A minibinder against the C-terminal domain of Cas6

The target is a CRISPR-associated Cas6 C-terminal domain-containing protein from Pseudomonadota: MQALTLLAQQCDLLKLRIYIQFKQSTVLPAFKGSMLHGWLGHAVKHIDERAFFALYGEHDNQQPKPYIICPNEDHKTHWQAKEVYYFDIVLIGQITQLAPTVFKALEYGQKLGFGSQKTPFSLISVSSLLPGKIKAGIHITSLLDWLTISPDAFEQRELAVNFITPVRLKFHGKILQNQAPNLPLLLKQISRRFSQLCQFWVCDEPELLRALYQELPVLGEHEQSDHIYFENWERFSLKEQRQLPFGGLKGQVSYYGEIAQALPWLQIGEQLSIGGKTTFGLGKYQLIE

The starting binder has 63 residues: MSRQIDVPARVTKNDDGTVTIEALDSRKPEFDKTYPADSDYAQFAEKIPEGESARFPLPLFRD

Folding the sequences together gives this model.
Amino acid sequence: MQALTLLAQQCDLLKLRIYIQFKQSTVLPAFKGSMLHGWLGHAVKHIDERAFFALYGEHDNQQPKPYIICPNEDHKTHWQAKEVYYFDIVLIGQITQLAPTVFKALEYGQKLGFGSQKTPFSLISVSSLLPGKIKAGIHITSLLDWLTISPDAFEQRELAVNFITPVRLKFHGKILQNQAPNLPLLLKQISRRFSQLCQFWVCDEPELLRALYQELPVLGEHEQSDHIYFENWERFSLKEQRQLPFGGLKGQVSYYGEIAQALPWLQIGEQLSIGGKTTFGLGKYQLIE
Amino acid sequence: MSRQIDVPARVTKNDDGTVTIEALDSRKPEFDKTYPADSDYAQFAEKIPEGESARFPLPLFRD
């Protein structure tokens, strides 16, 4: 785990929690990730076109976006004046340096408003989520601060993964639909995402990135209990002028057995999300004790 | 390892400027706490009139 620790220590992580209050009644889409993504993009572009290019621009087909937008999951569509809504924005690696610009964009975004009605809102709080607490303002951590470094000391024999938003994992060119990923596949997906984010947004050290891949554990005997379903739906893309698939795996999978070495990797994926469309909030999961 | 959960909370702005937070769904009174007016949690009551309460989701953290 030497490469994992070194990369996680260098991987800056900013988890902003944003609370807003509506100024008037409104109707919003049940899935708010697309709305938030477009709204933030417009706001950032207004404040700083270079920041917009860094966050939203197409640099390389394989370059991961260094941010995640996490809408809340209440699916509520009808909102009254003075109701409070919250969502998260995660910035990863070097892009955390844009935090002041993102804050200005959030302030400007009050005028832009949400949804098709462009409903104005008041920004009531911008806070940072830290391990075990919430703190007002901008507070950057490292990814390492979120990890359990010595999994062997905990003798972990059971881990549950709850897929909170649709998780879209490619396996043999297709989106996995029939069952939860087996644990080795899940760890490979996490490793790929972490390695790609590190390469482009943390440090491009080929020997360290190769060592990270070699640190993937060979797990002992284990079983899984699968309570996963596929939530099938689409979203209209203004960029591509057509409906795009947004469906993915949801529900819970539990892994039992000789799996303690998986814990720090699963914690990485919990913080970074996995699979496709993470910029819209897909691929979010939570570990359950 | 701390676990964040987001639960409905009653946020009260007290007359002395302190802020009282009460977790509504957790059934865990250890999360019920009064914070100083200059605390990080006071930000959540900024728009609440003194002596009044509002409900909205807040993070709670399990050990």

The site is a stretch of target strands and a connecting loop, where Tyr19, Val84, Tyr86, Leu129 and Ile134 offer nonpolar surface and Arg17 a positive charge. The binder meets it with its first helix, its first and fourth strands and both terminal loops. All structures here are modeled, and every binding outcome is a prediction, not a measurement. Each variant is compared with the reference, the best design up to that point.

D40E+E46Q+F61Y is worth a look, because it is predicted to impair binding severely. In the starting binder, Asp40 lies against the target's Lys135 and hydrogen-bonds to the backbone of Ala136, Phe61 rests on target residues 132 to 134, and Glu46 has no stable contact. The substitutions are conservative, yet the variant finds no reliable binding position, and none can be blamed individually.

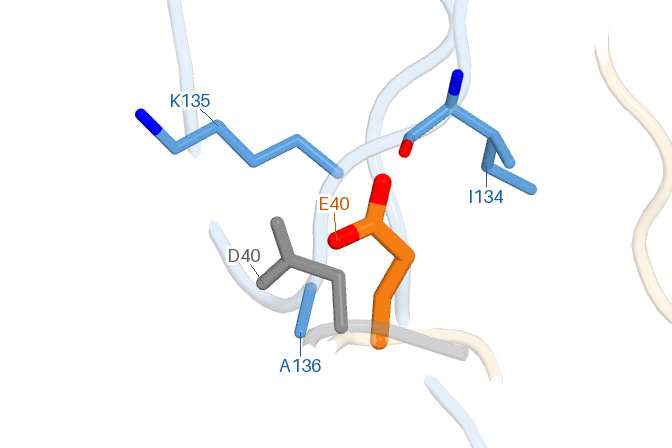
D40E on the reference pose near Ile134, Lys135 and Ala136, with the old side chain gray, the new one orange and target residues blue. The close-ups each come from a single predicted structure, whose polar contacts are dashed; the text counts only contacts that most of the models share.

It would seem that Q4M leaves predicted affinity higher. This residue in the binder's N-terminal loop touches the target's Leu129 before and after the change. A thioether probably suits a leucine neighbor better than an amide, which prefers water or a hydrogen-bond partner. Q4M enters the reference.

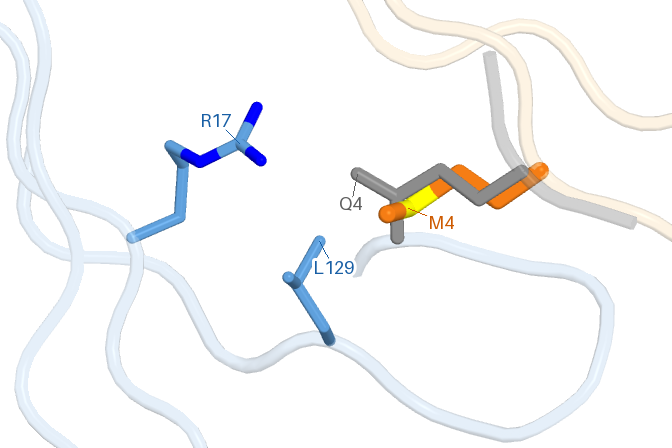
Q4M with the target's Arg17 and Leu129.

If F56Y+L58R+F61W were made, binding would probably be badly compromised, as the model gives no dependable complex. Phe56 and Leu58, in the binder's fourth strand, both lean on the target's Tyr19. A hydroxyl and a charge may be costly to bury there, although the larger ring at binder position 61 is changed at the same time.

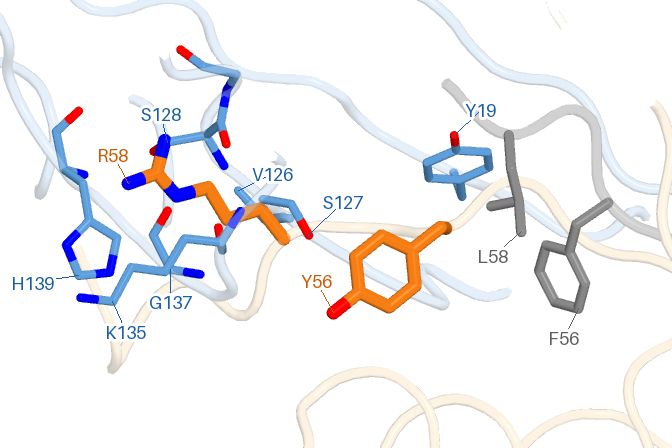
L58R and F56Y on the reference pose, with target residues including Tyr19, Ser127 and Leu129.

With Y41H+Q43Y+F61N introduced, predicted affinity falls sharply, and the binder's placement becomes uncertain. In its helix, Tyr41 covers the target's Ile134 and Gln43 hydrogen-bonds to Ser125 and Ser127. The variant replaces that glutamine with a bulky ring and makes the aromatic positions 41 and 61 smaller and more polar, plausibly weakening the nonpolar fit.

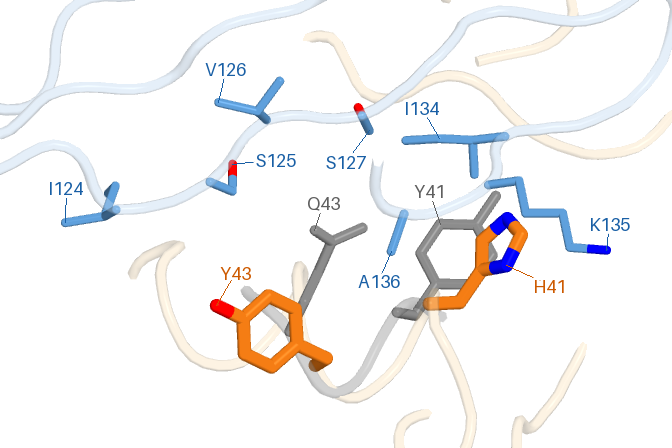
Q43Y and Y41H with target residues including Ser125, Ser127 and Ile134.

The S2G+F44R+F56N variant should bind far less tightly than the reference, and no convincing complex emerges. The binder's Ser2 only grazes the target's Gly132, but Phe44 and Phe56 both contact the target's Tyr19. Exchanging these rings for charged and polar groups is the likelier cause.

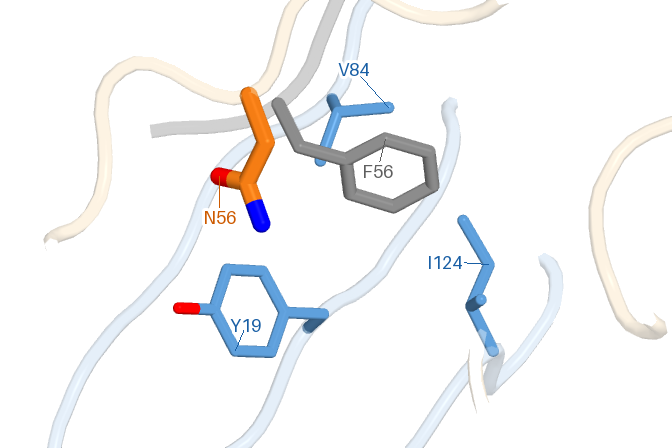
F56N on the reference pose, with the target's Tyr19, Val84 and Ile124.

F44M+P57T+F61W merits attention, because it improves predicted binding. The binder's Met44 keeps the contact with the target's Tyr19 and trades Ser125 for Ile134, a better chemical match. Thr57, like the proline, makes a backbone hydrogen bond to Tyr19 and touches Tyr86. Trp61 extends from the target's Gly132 and Lys133 to Ile134, so tryptophan is acceptable here despite its part in an earlier loss. Elsewhere in the binder, Lys47 gains a hydrogen bond to the target's Leu123 backbone, while Asp6 loses touch with Tyr86. The credit cannot be divided, and all three substitutions are carried forward.

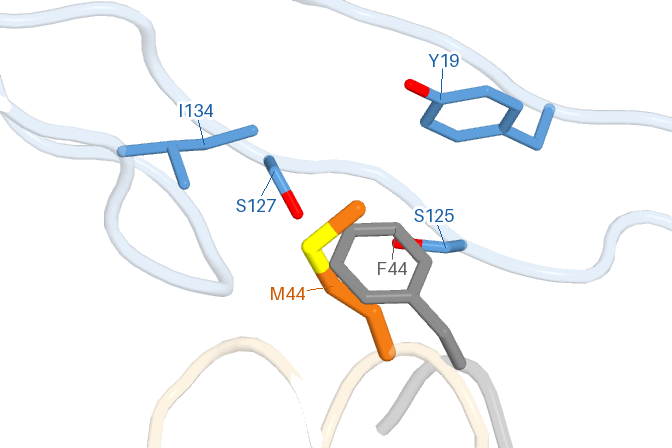
F44M with the target's Tyr19, Ser125, Ser127 and Ile134.

It would seem that R3T+D40N+Q43F leaves predicted affinity much lower, with no trustworthy binding geometry. In this reference, Arg3 only brushes the target's Glu270 and Leu287, and Gln43 rests on Ala136. Removing the charge of the binder's Asp40 beside the target's Lys135 may matter, as may crowding by the new phenylalanine.

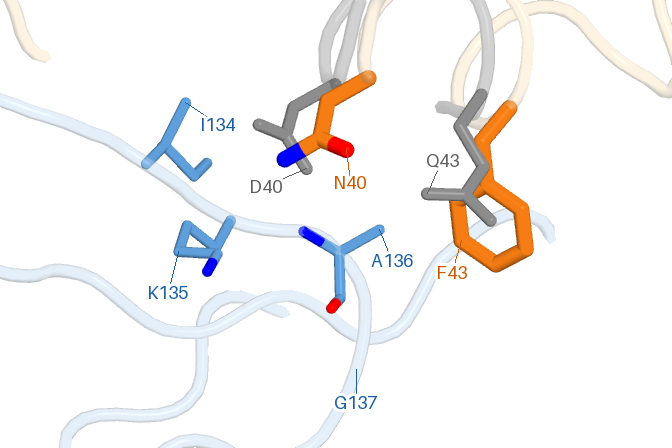
D40N and Q43F on the reference pose, with the target's Ile134, Lys135, Ala136 and Gly137.

If D40S+Y41A+F56L were made, binding would be expected to suffer greatly. The binder still docks, but each side chain is smaller and reaches less. Ser40 retains only the target's Lys135, losing Ile134 and the bond to Ala136. Ala41 no longer reaches Ile134, and Leu56 keeps Tyr19 and Val84 but gives up Ile124. The interface appears to be thinned in several places at once.

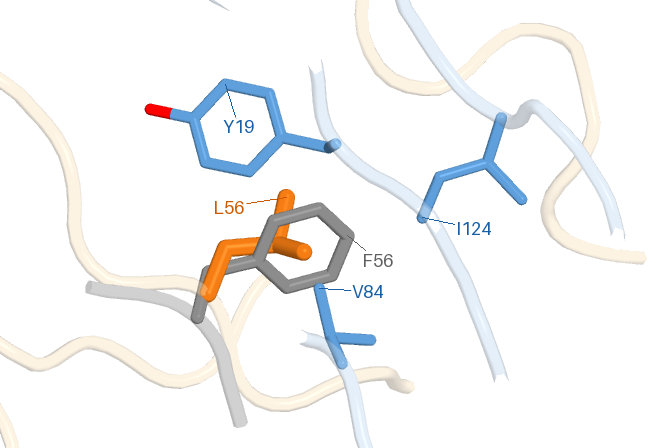
F56L with the target's Tyr19, Val84 and Ile124.

With D6A+Y41F+M44Y introduced, computed affinity drops steeply and the complex is poorly defined. Alanine cannot form the salt bridge between the binder's Asp6 and the target's Arg17. The other substitutions remove a hydroxyl near the target's Ile134 and put a rigid, polar-tipped ring where methionine lay against Tyr19 and Ile134. Any of these could contribute.

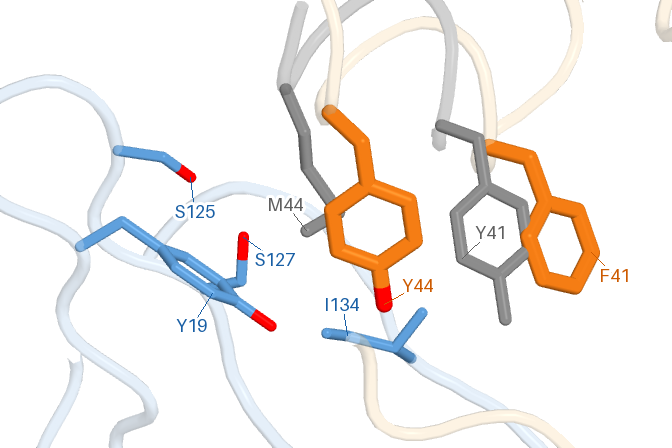
M44Y and Y41F on the reference pose, with the target's Tyr19, Ser125, Ser127 and Ile134.

The M44S variant should bind much more weakly than the reference. This substitution alone leaves the model unable to place the binder with confidence. Serine is presumably too short and polar to fill the space between the target's Tyr19 and Ile134, which suggests that binder position 44 is a hydrophobic anchor.

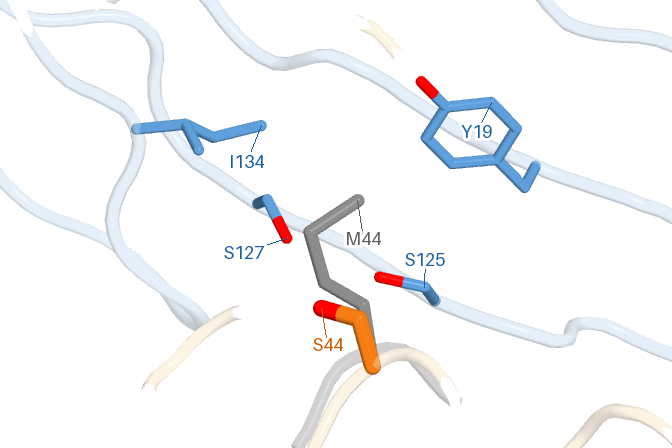
M44S on the reference pose, with the target's Tyr19, Ser125, Ser127 and Ile134.

R3D+K47S+P59K deserves a look, because it greatly impairs predicted binding and yields no settled complex. The binder's Pro59 sits on the target's Leu129 and Ile134, an unwelcoming place for a charge. Serine probably cannot reach the target's Leu123 and Ile124 as Lys47 does, and the charge reversal at binder position 3 puts an acid near the target's Glu270.

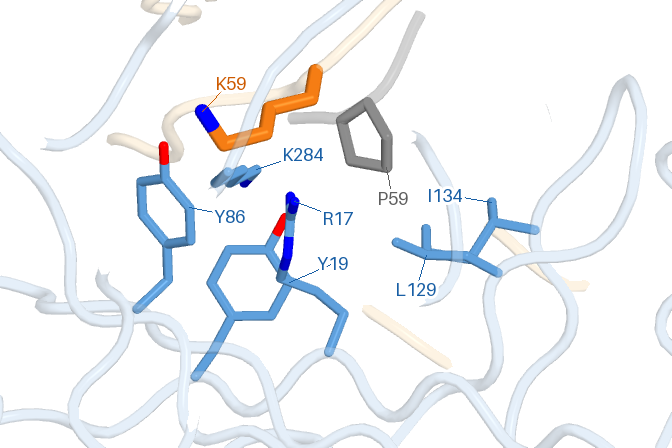
P59K on the reference pose, with target residues including Arg17, Leu129 and Ile134.

It would seem that D6S+Q43E+K47R leaves predicted affinity far lower, again without a reliable placement. The binder loses the acid that pairs with the target's Arg17 and gains one beside Ala136. Arginine keeps the charge of Lys47, but its broader tip may fit the target's Leu123 backbone differently. The lost salt bridge is a reasonable suspect, though it is not isolated.

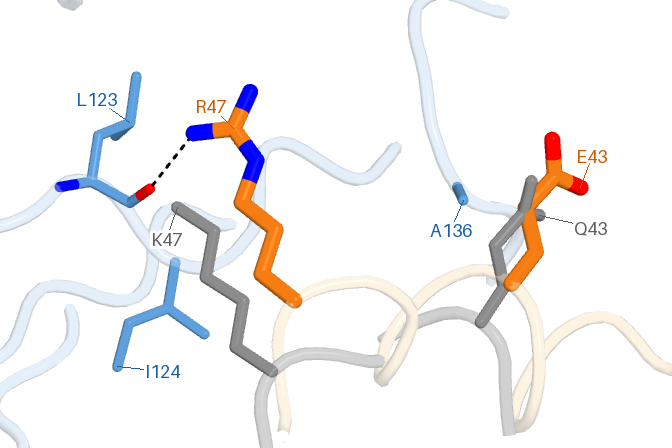
K47R and Q43E with the target's Leu123, Ile124 and Ala136.

If D40S+Y41F+Q43L were made, predicted binding would be heavily compromised. The binder's Phe41 and Leu43 preserve the contacts with the target's Ile134 and Ala136, and Met44 even adds Ser125. Ser40, however, merely skims the target and lacks the aspartate's hydrogen bond. That is the clearest loss, but the contacts do not fully explain so large a decline.

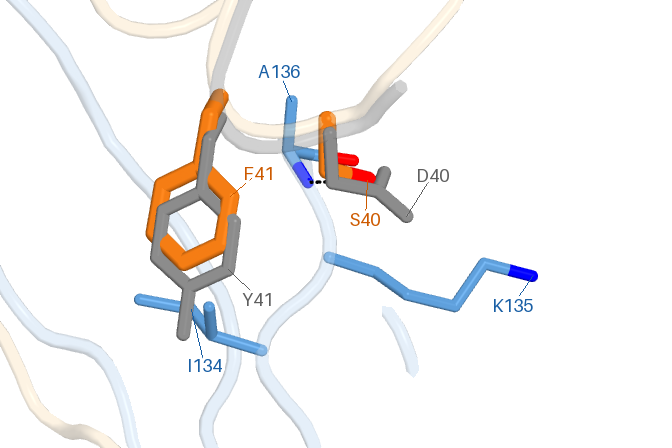
D40S and Y41F with the target's Ile134, Lys135 and Ala136.

With D6E introduced, predicted affinity rises. The longer acid in the binder's first strand keeps the salt bridge to the target's Arg17 and also lies against Tyr86, while the binder's Arg3 picks up Gln286. The added reach apparently outweighs a close approach to the like charge of the target's Asp88. Glu6 joins the reference.

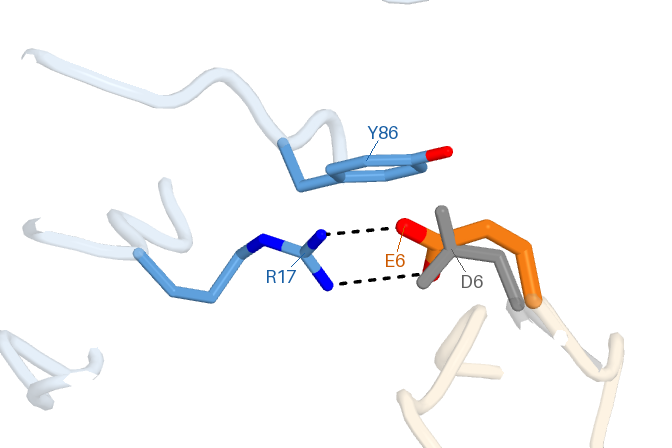
D6E with the target's Arg17 and Tyr86.

The E6L variant should bind far less tightly than the reference. Leucine makes only slight contact with the target's Arg17 and loses Tyr86. The binder's N-terminal loop loosens too, with Arg3 and Met4 leaving the target's Gln286 and Met4 leaving Leu129. Together with D6E, this suggests that position 6 needs the negative charge, and that bulk cannot replace it.

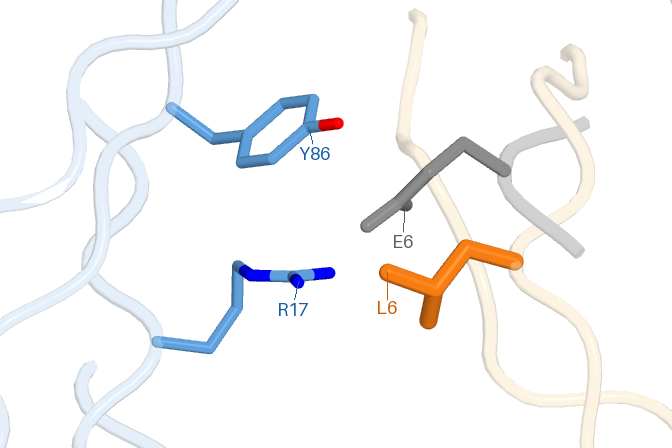
E6L with the target's Arg17 and Tyr86.

E6I+K47I+P59Y is worth examining, because it is predicted to impair binding severely, leaving no credible complex. The isoleucines can make neither the salt bridge to the target's Arg17 nor the side-chain hydrogen bond to Leu123. Tyrosine may also be too large for the place the binder's Pro59 occupies on the target's Leu129 and Ile134.

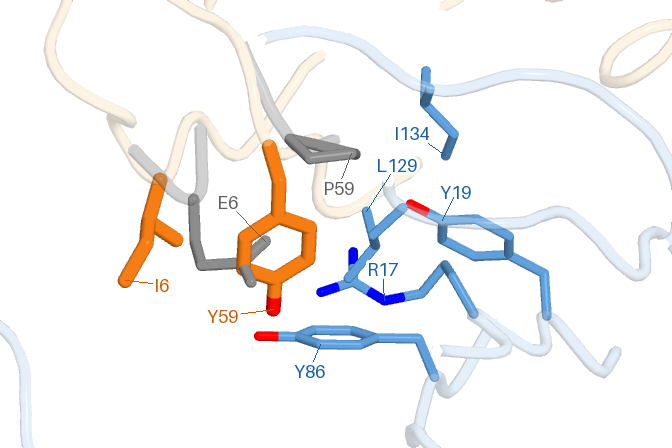
P59Y and E6I on the reference pose, with target residues including Arg17, Leu129 and Ile134.

It would seem that A54L+R55I+F56M leaves predicted affinity higher. In the binder's fourth strand, Leu54 reaches the target's Val84, which alanine did not, and Ile55 grazes it as arginine did. Met56 holds Tyr19 and Val84 but releases Ile124, so that contact appears dispensable. The binder's Met44 gains the target's Ala136 and Glu6 moves clear of Asp88, while Met4 leaves Leu129 and Asp40 loses its bond to Ala136. Better coverage of Val84 may explain the gain, but the three substitutions are tested, and kept, only together.

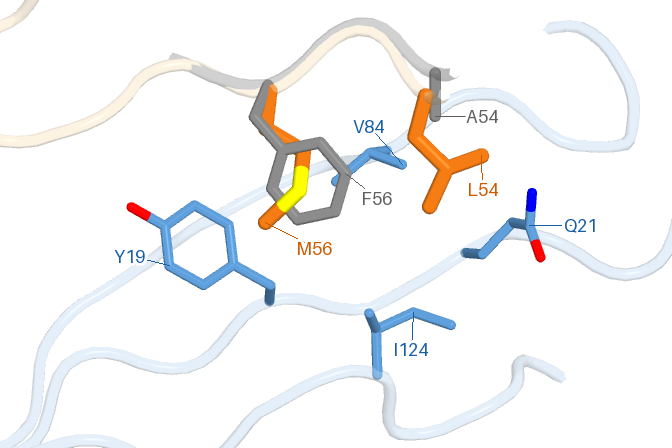
F56M and A54L with the target's Tyr19, Gln21, Val84 and Ile124.

This variant is the best overall. It carries Q4M+D6E+F44M+A54L+R55I+F56M+P57T+F61W, has a confidently modeled interface, and is predicted to bind far better than the starting design.

Its sequence is: MSRMIEVPARVTKNDDGTVTIEALDSRKPEFDKTYPADSDYAQMAEKIPEGESLIMTLPLWRD

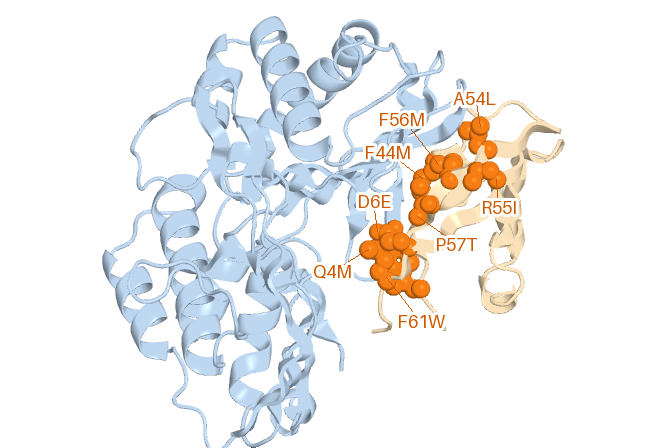
The final complex, with the target pale blue, the binder pale orange and side chains that differ from the start as orange spheres.

The predictions favor a nonpolar center with polar contacts at its edges. The firmest evidence, from single substitutions, is for an acid at binder position 6, preferably glutamate, facing the target's Arg17, and for a sizable hydrophobic residue such as methionine at 44, near Ile134. Methionine at 4 also helps, although its contact with Leu129 does not persist.

Combined substitutions give weaker support to Leu54 and Met56 over the target's Val84 and Tyr19, a backbone hydrogen bond from position 57 to Tyr19, and Tyr41, Pro59 and Trp61 around Ile134. They also favor keeping the binder's Asp40 beside the target's Lys135, and Lys47 at the backbone of Leu123. The changes to avoid are removing the acid at 6, shrinking 44, and, less certainly, placing charged or small polar side chains on the target's nonpolar patch.